# Shaping a nanobody against an ACT domain-containing protein

A surface that mixes hydrophobic side chains with acids poses a chemical problem: a binder must cover the greasy parts without burying charges unpaired. The target here, an ACT domain-containing protein from Colwelliaceae, offered such a surface to a nanobody.

Target sequence: MALTLKRLNESFTIHRLSKERDIPDQVFTAPIYFIAKTFNEVSIVLPENIKINSDAIETNWQALEVVGPLDFSLTGILSRIATLLANESISIFAISTFDTDYILVKKEAISAAIETLKLNDYNVIE

Starting nanobody: QVQLQESGGGLVQAGGSLRLSCAASGSTFDLAMVGWYRQAPGKQRELVAVIVDGLTSYADSVKGRFTISRDNAKNTVYLQMDSLRPEDTAVYYCNAVPKESRRVNYWGQGTQVTVSS

The predicted pose of the binder on its target:
Amino acid sequence: MALTLKRLNESFTIHRLSKERDIPDQVFTAPIYFIAKTFNEVSIVLPENIKINSDAIETNWQALEVVGPLDFSLTGILSRIATLLANESISIFAISTFDTDYILVKKEAISAAIETLKLNDYNVIE
Amino acid sequence: QVQLQESGGGLVQAGGSLRLSCAASGSTFDLAMVGWYRQAPGKQRELVAVIVDGLTSYADSVKGRFTISRDNAKNTVYLQMDSLRPEDTAVYYCNAVPKESRRVNYWGQGTQVTVSS
């Protein structure tokens, strides 16, 4: 059974902000963004064309969105993907939402990541 | 709830063509993905063709021979199958994944396609 993933068109940056900072208004102009506030920090994932000031930034991330089909009998979806990519020494940044998971990989690794997934019964749409 | 009903299967000679239809009823929800899968006896269900945000993707084994399309006004997905081969023999299933609840998906009951040599 083949799960379908889609490569998003956007390149992403991952920002660290102090937990005391207000979220910059520019973030909310993006068509897609992820914000996580922890006890220690605020992390913001943004399309690269949205510029904000932050304490640290990691650039050149590409995203794969899990499209489906997902069902309740499927366990370990993210774990299997992460293991496959780890075996190829490809680092990921994973984000789970109510609807689905996003797997971010560095731009220089996205082609290898996609090839690895296709060889392991995943369908990837670019 | 979405209910899917496939039609258009049957017996066809190798080199022939069939067009499968998948009619959706009971819902007008936006779909993240619609597609066709198939299962031959003793094999796992495999992807044939899908549409995601207007983009199509095909299994290597059917590229250039099969075409997936969608008519949003009729809530119907089609699979045009040309240059059929005996190895295309399988039960073909329609699948739909809603945008709103991607961790839920719907399958039709399947339609048999048999390609004789």

Nothing was measured: the structures were computed, and each binding change reflects a model's assessment of the interface. Numbering is sequential along each chain, without an antibody scheme. Every change was made in the nanobody, on the best design so far, called the baseline.

## CDR3 and the acidic loop

Step 1 put phenylalanine in place of Ala32, isoleucine in place of Ser57 and histidine in place of Arg102. Ala32 had grazed target Val67, Ser57 hydrogen-bonded to target Asn123, and Arg102 paired with target Glu65. Due to these changes, the predicted interaction was severely undermined. No reliable pose emerged to show why.

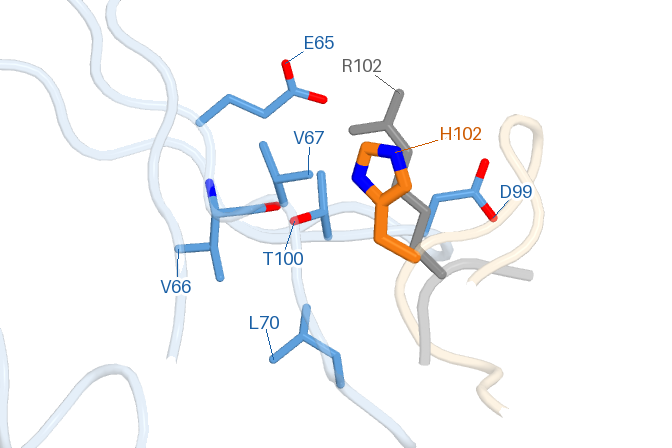
Histidine in place of Arg102 near target Glu65, Asp99 and Thr100, with the old side chain gray, the new orange and target residues blue. Each close-up shows one of several predicted models, with close polar atoms joined by dashes; the text counts only contacts that most of the models share.

Step 2 tried methionine for Leu55, leucine for both Ser57 and Asn95, and glutamine for Arg102. Leu55 had rested on target Ile125, and Asn95 on target Pro69. This variant was predicted to lose affinity. Those packing contacts survived, but the bond to target Asn123 vanished and Gln102 offered target Glu65 only a neutral hydrogen bond, both plausible costs.

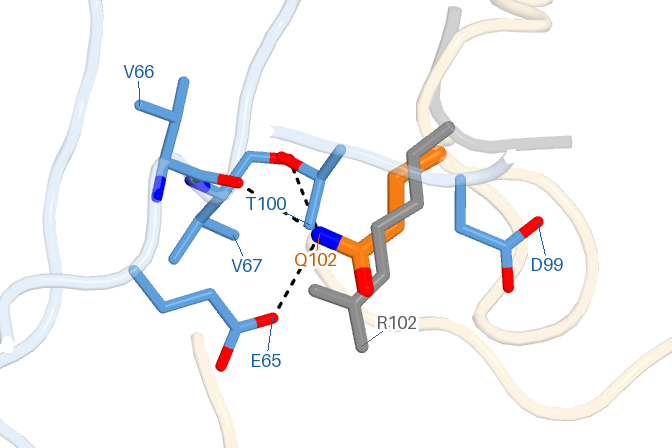
Glutamine in place of Arg102, with target Glu65, Val66 and Val67.

Step 3 brought arginine for Lys99, asparagine for Ser101 and glycine for Arg103. The first two had made little contact, whereas Arg103 bound the backbone of target Thr97 and Phe98 and paired with target Asp101. Relative to the baseline, the changes strengthened the predicted association and were kept. Arg102 left target Glu65 and took over those interactions, which probably covered the loss.

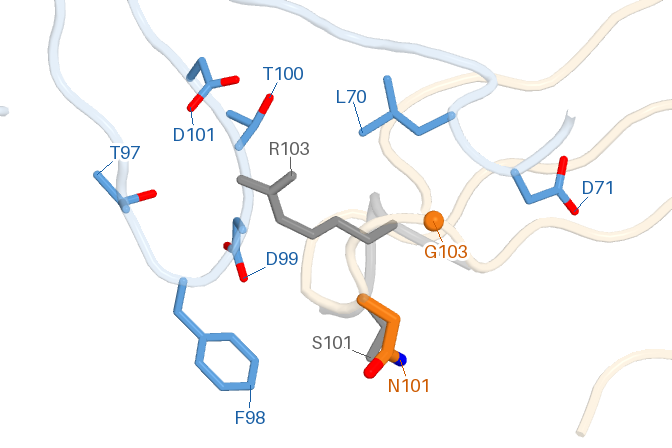
Glycine in place of Arg103 and asparagine in place of Ser101, beside target Thr97 through Asp101.

Step 4 placed asparagine at Glu100, histidine at Arg102 and serine at Val104. Of these, only the relocated Arg102 had gripped the target. With the binder so modified, its predicted affinity fell. His102 and Asn100 both met target Phe98, but histidine, shorter and mostly neutral, reproduced none of arginine's polar bonds.

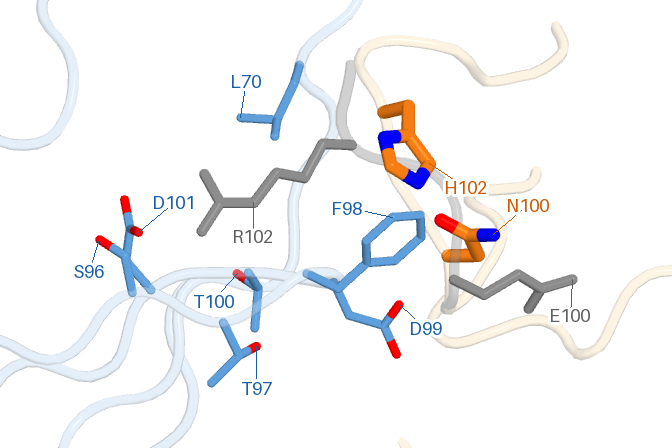
Histidine in place of Arg102 and asparagine in place of Glu100, near target Phe98 and Asp101.

Step 5 introduced phenylalanine for Leu31 and leucine for Val34, both off the interface, with lysine for the loop-binding Arg102 and arginine for the lightly touching Gly103. Owing to these changes, the modelled complex strengthened, giving a new baseline. Lys102 paired with target Glu65, while Arg103 reclaimed the target's loop backbone and Asp101. Satisfying both acids likely helped, though the starting design had done that too.

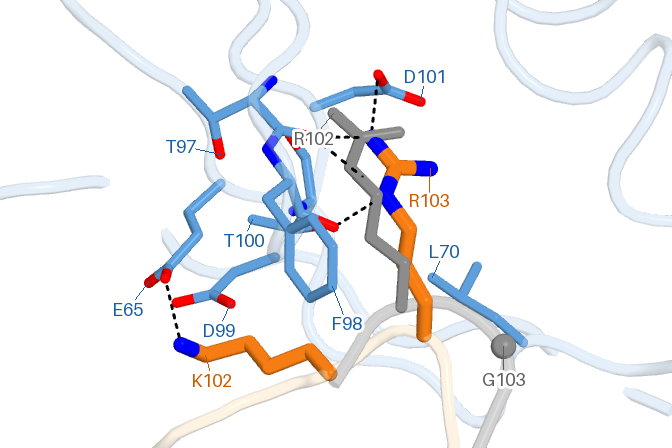
Lysine in place of Arg102 and arginine in place of Gly103 near target Glu65 and Asp101, with the old binder laid onto the new pose.

## The strands and neighboring loops

Step 6 used threonine in place of Asp53, phenylalanine in place of Leu55 and aspartate in place of Asn101. These had respectively paired with target Lys6, covered target Ile125 and touched target Phe98. The predicted interaction suffered badly. Phe55 still packed, but the salt bridge disappeared and the binder's new aspartate sat near target Asp99, suggesting an electrostatic penalty.

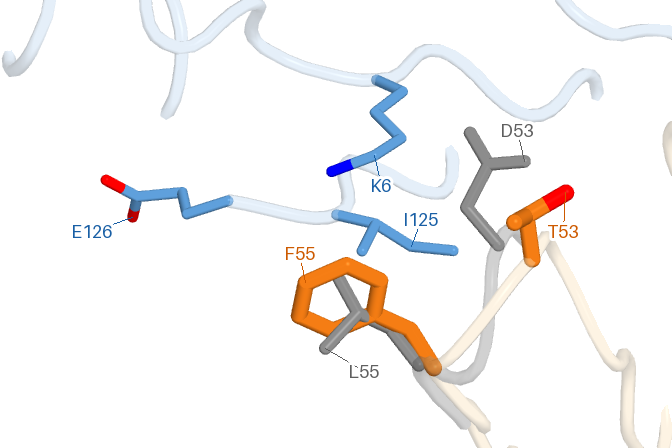
Phenylalanine in place of Leu55 and threonine in place of Asp53, with target Lys6 and Ile125.

Step 7 tried tyrosine for Met33, threonine for Ser57 and leucine for Val97. Met33 had lain across target Thr4 and Val67 through Pro69, Ser57 bonded to target Asn123, and Val97 touched target Pro69. The variant was expected to lose much affinity. It had no dependable pose; all three replacements were larger, so crowding was one possibility.

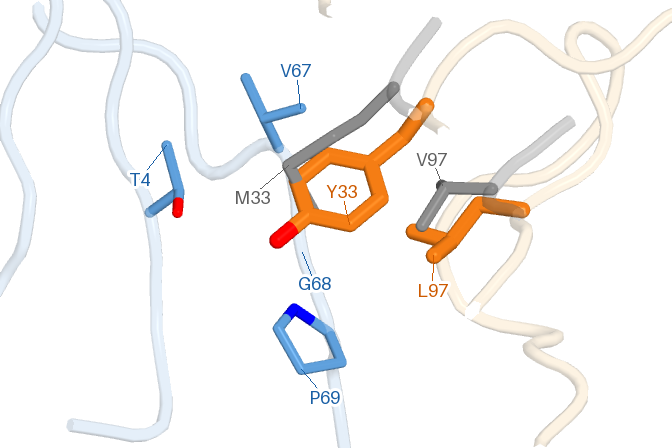
Tyrosine in place of Met33 and leucine in place of Val97, near target Val67 and Pro69.

Step 8 put isoleucine in place of Leu55, glutamate in place of the loop-binding Arg103, and glutamine in place of Asn105, which had bonded to the backbone of target Leu70. Against the baseline, this weakened the predicted association. Ile55 and Gln105 preserved their predecessors' contacts, but Glu103 scarcely reached the target, and Lys102 abandoned target Glu65 for target Asp101. An acid probably suited this acidic loop poorly.

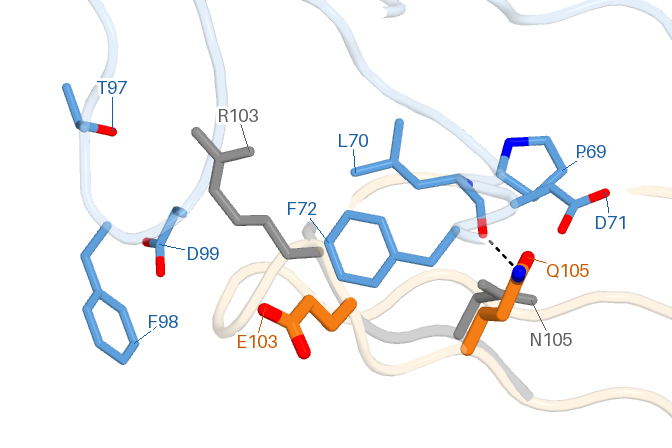
Glutamate in place of Arg103 and glutamine in place of Asn105, around target Leu70 and Phe72.

Step 9 brought arginine for Lys102, valine for Arg103 and leucine for Asn105, the partners of target Glu65, Asp101 and the Leu70 backbone. Predicted affinity fell sharply. Both salt bridges and Asn105's hydrogen bond were gone, and binder Asp53 approached target Glu65. Met33 and Tyr37 of the binder also lost packing, suggesting a wider shift.

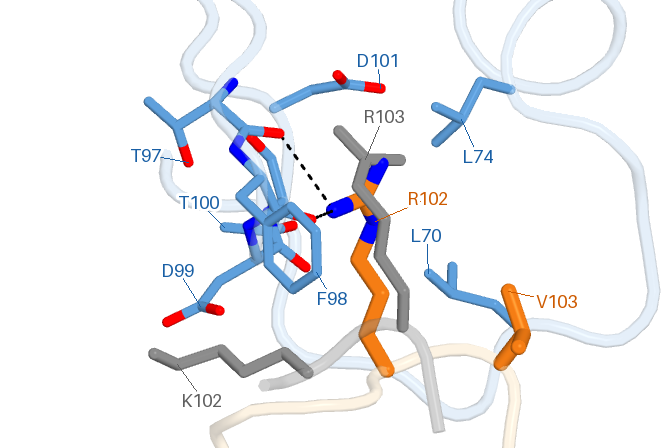
Arginine in place of Lys102 and valine in place of Arg103, near target Leu70 and Thr100.

Step 10 placed histidine at Asn101, arginine at Lys102 and tryptophan at Arg103, all residues that had contacted the target's acidic loop. The modelled complex weakened greatly as a result. Arg102 kept the salt bridge to target Glu65, and Trp103 met target Phe72 and Phe98, but that aromatic packing apparently did not repay the lost polar bonds.

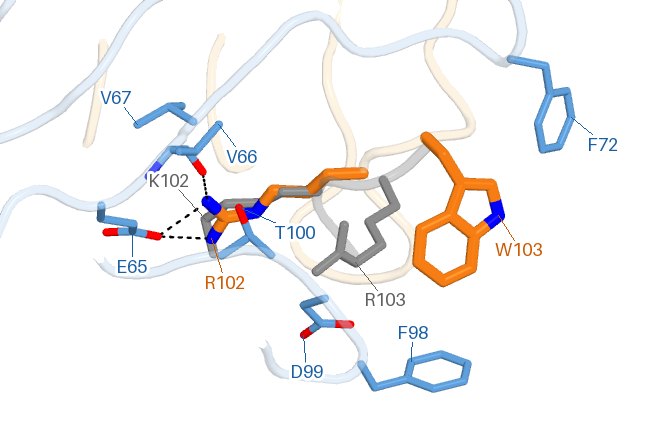
Arginine in place of Lys102 and tryptophan in place of Arg103, with target Glu65, Phe72 and Phe98.

Step 11 introduced histidine for Val50, which had brushed the target's strands, with serine for Leu55 and leucine for Ser57, both previously on target Ile125. Due to this trio, the computed interaction was heavily undermined. His50 hydrogen-bonded to target Thr4, but Ser55 hardly covered target Ile125, Leu57 could not hydrogen-bond to target Asn123, and binder Leu47 lost its packing. The losses presumably outweighed the new bond.

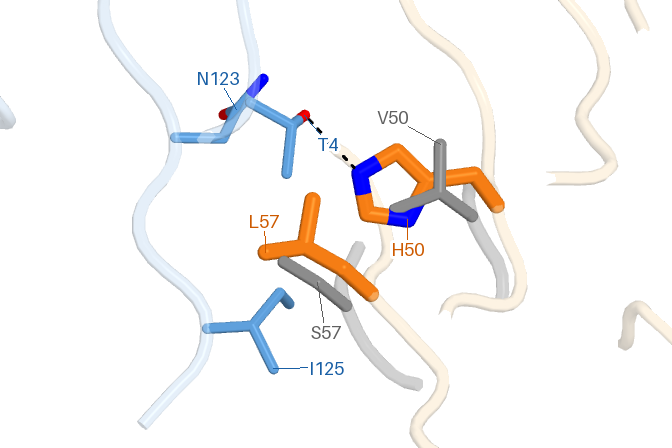
Histidine in place of Val50 and leucine in place of Ser57, facing target Thr4, Asn123 and Ile125.

## Around the target's Pro69 and Leu70

Step 12 tried phenylalanine for both Val97 and Asn105, which had flanked target Pro69, and tyrosine for Lys102, the partner of target Glu65. This variant was predicted to bind far more weakly. No convincing pose was found, leaving added bulk and lost charge as guesses.

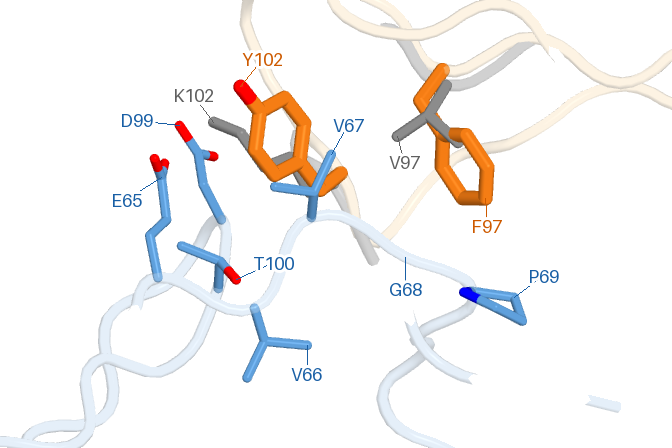
Tyrosine in place of Lys102 and phenylalanine in place of Val97, near target Glu65 and Pro69.

Step 13 put glycine in place of both the peripheral Val50 and the loop-binding Arg103, and methionine in place of Asn105, beside target Leu70. Relative to the baseline, the predicted association weakened drastically, with no trustworthy pose. Glycine at 103 had been tolerated earlier, but with Arg102 available to substitute.

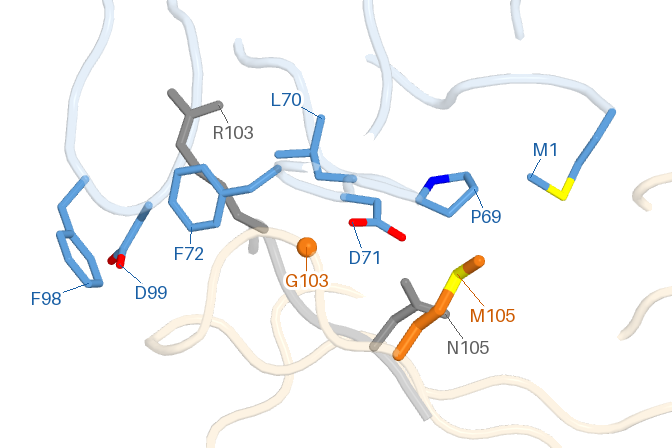
Glycine in place of Arg103 and methionine in place of Asn105, around target Pro69 and Leu70.

Step 14 brought leucine for Thr28 and aspartate for Pro98, neither in steady contact, and tyrosine for the loop-binding Arg103. Through these changes the binder's predicted affinity rose, and all were carried forward. Tyr103 lay against target Leu70, Phe72 and Asp99, while Lys102 paired with both target Glu65 and Asp99. Unlike the tryptophan variant, this one combined aromatic packing with lysine at 102, which may have mattered; the two distant changes could also have contributed.

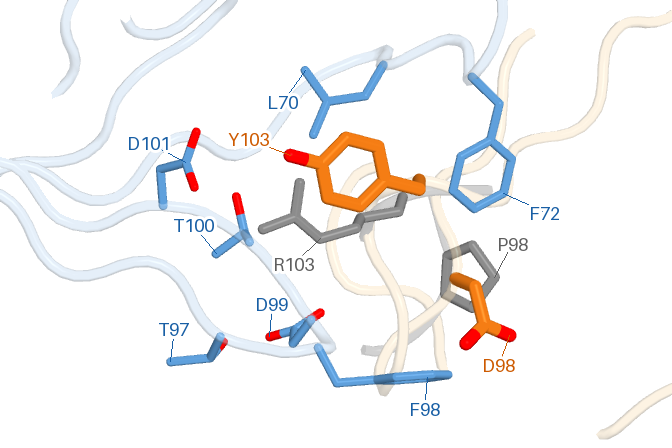
Tyrosine in place of Arg103 and aspartate in place of Pro98, with target Leu70, Phe72 and Asp99.

Step 15 used glutamine for both Leu55 and Asn105, which had met target Ile125 and Leu70, and arginine for the doubly paired Lys102. Owing to these changes, the modelled complex weakened markedly. Both glutamines bonded to target backbone, but Arg102 lacked the salt bridge to target Asp99 and binder Asn95 slipped off target Pro69, either of which may have hurt.

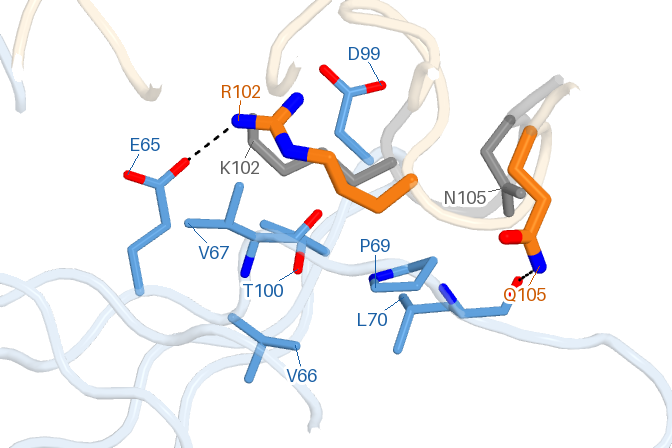
Arginine in place of Lys102 and glutamine in place of Asn105, near target Glu65, Leu70 and Asp99.

Step 16 placed glutamine at Ser57, tryptophan at Glu100 and phenylalanine at Asn101. Ser57 had bonded to target Asn123, while the others had lightly engaged target Phe98 and Asp99. The predicted interaction was deeply undermined, and without a credible pose the cause stayed unclear.

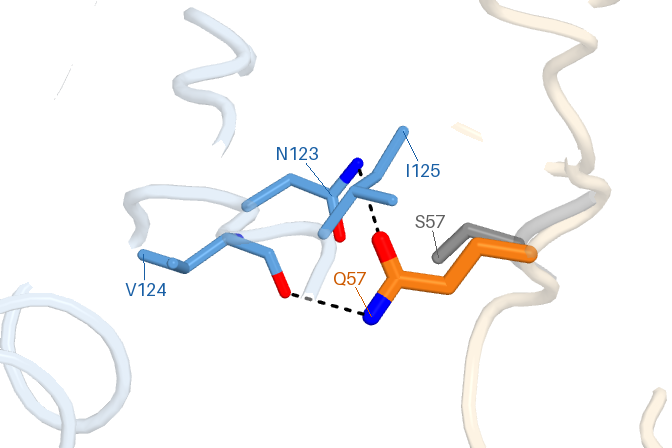
Glutamine in place of Ser57, beside target Asn123 and Ile125.

## The whole interface

The best design came from step 14 and included the surviving changes of steps 3 and 5. Its interface was confidently modelled, and its predicted binding far exceeded the starting design's.

Final nanobody: QVQLQESGGGLVQAGGSLRLSCAASGSLFDFAMLGWYRQAPGKQRELVAVIVDGLTSYADSVKGRFTISRDNAKNTVYLQMDSLRPEDTAVYYCNAVDRENKYVNYWGQGTQVTVSS

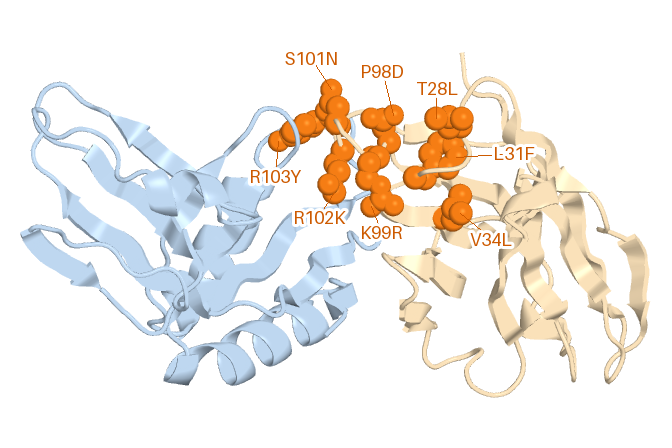
The final complex, with the target pale blue, the binder pale orange and side chains differing from the start as orange spheres.

Because changes came in groups, individual preferences remained inferences. In CDR3, the predictions favored lysine at 102 between target Glu65 and Asp99, tyrosine at 103 against target Leu70 and Phe72, and Asn105 bonding to the target's Leu70 backbone. In CDR2, they favored Asp53 opposite target Lys6, a small hydroxyl side chain, Ser57, at target Asn123, and aliphatic Val52 and Leu55 over target Ile125. Met33, Tyr37, Asn95 and Val97 of the binder supplied packing along target Val67 through Pro69.

The predictions disfavored acids at binder positions 101 and 103, loss of positive charge at 102, extra bulk around target Pro69, and every combination that replaced the binder's Leu55, Ser57 or Asn105.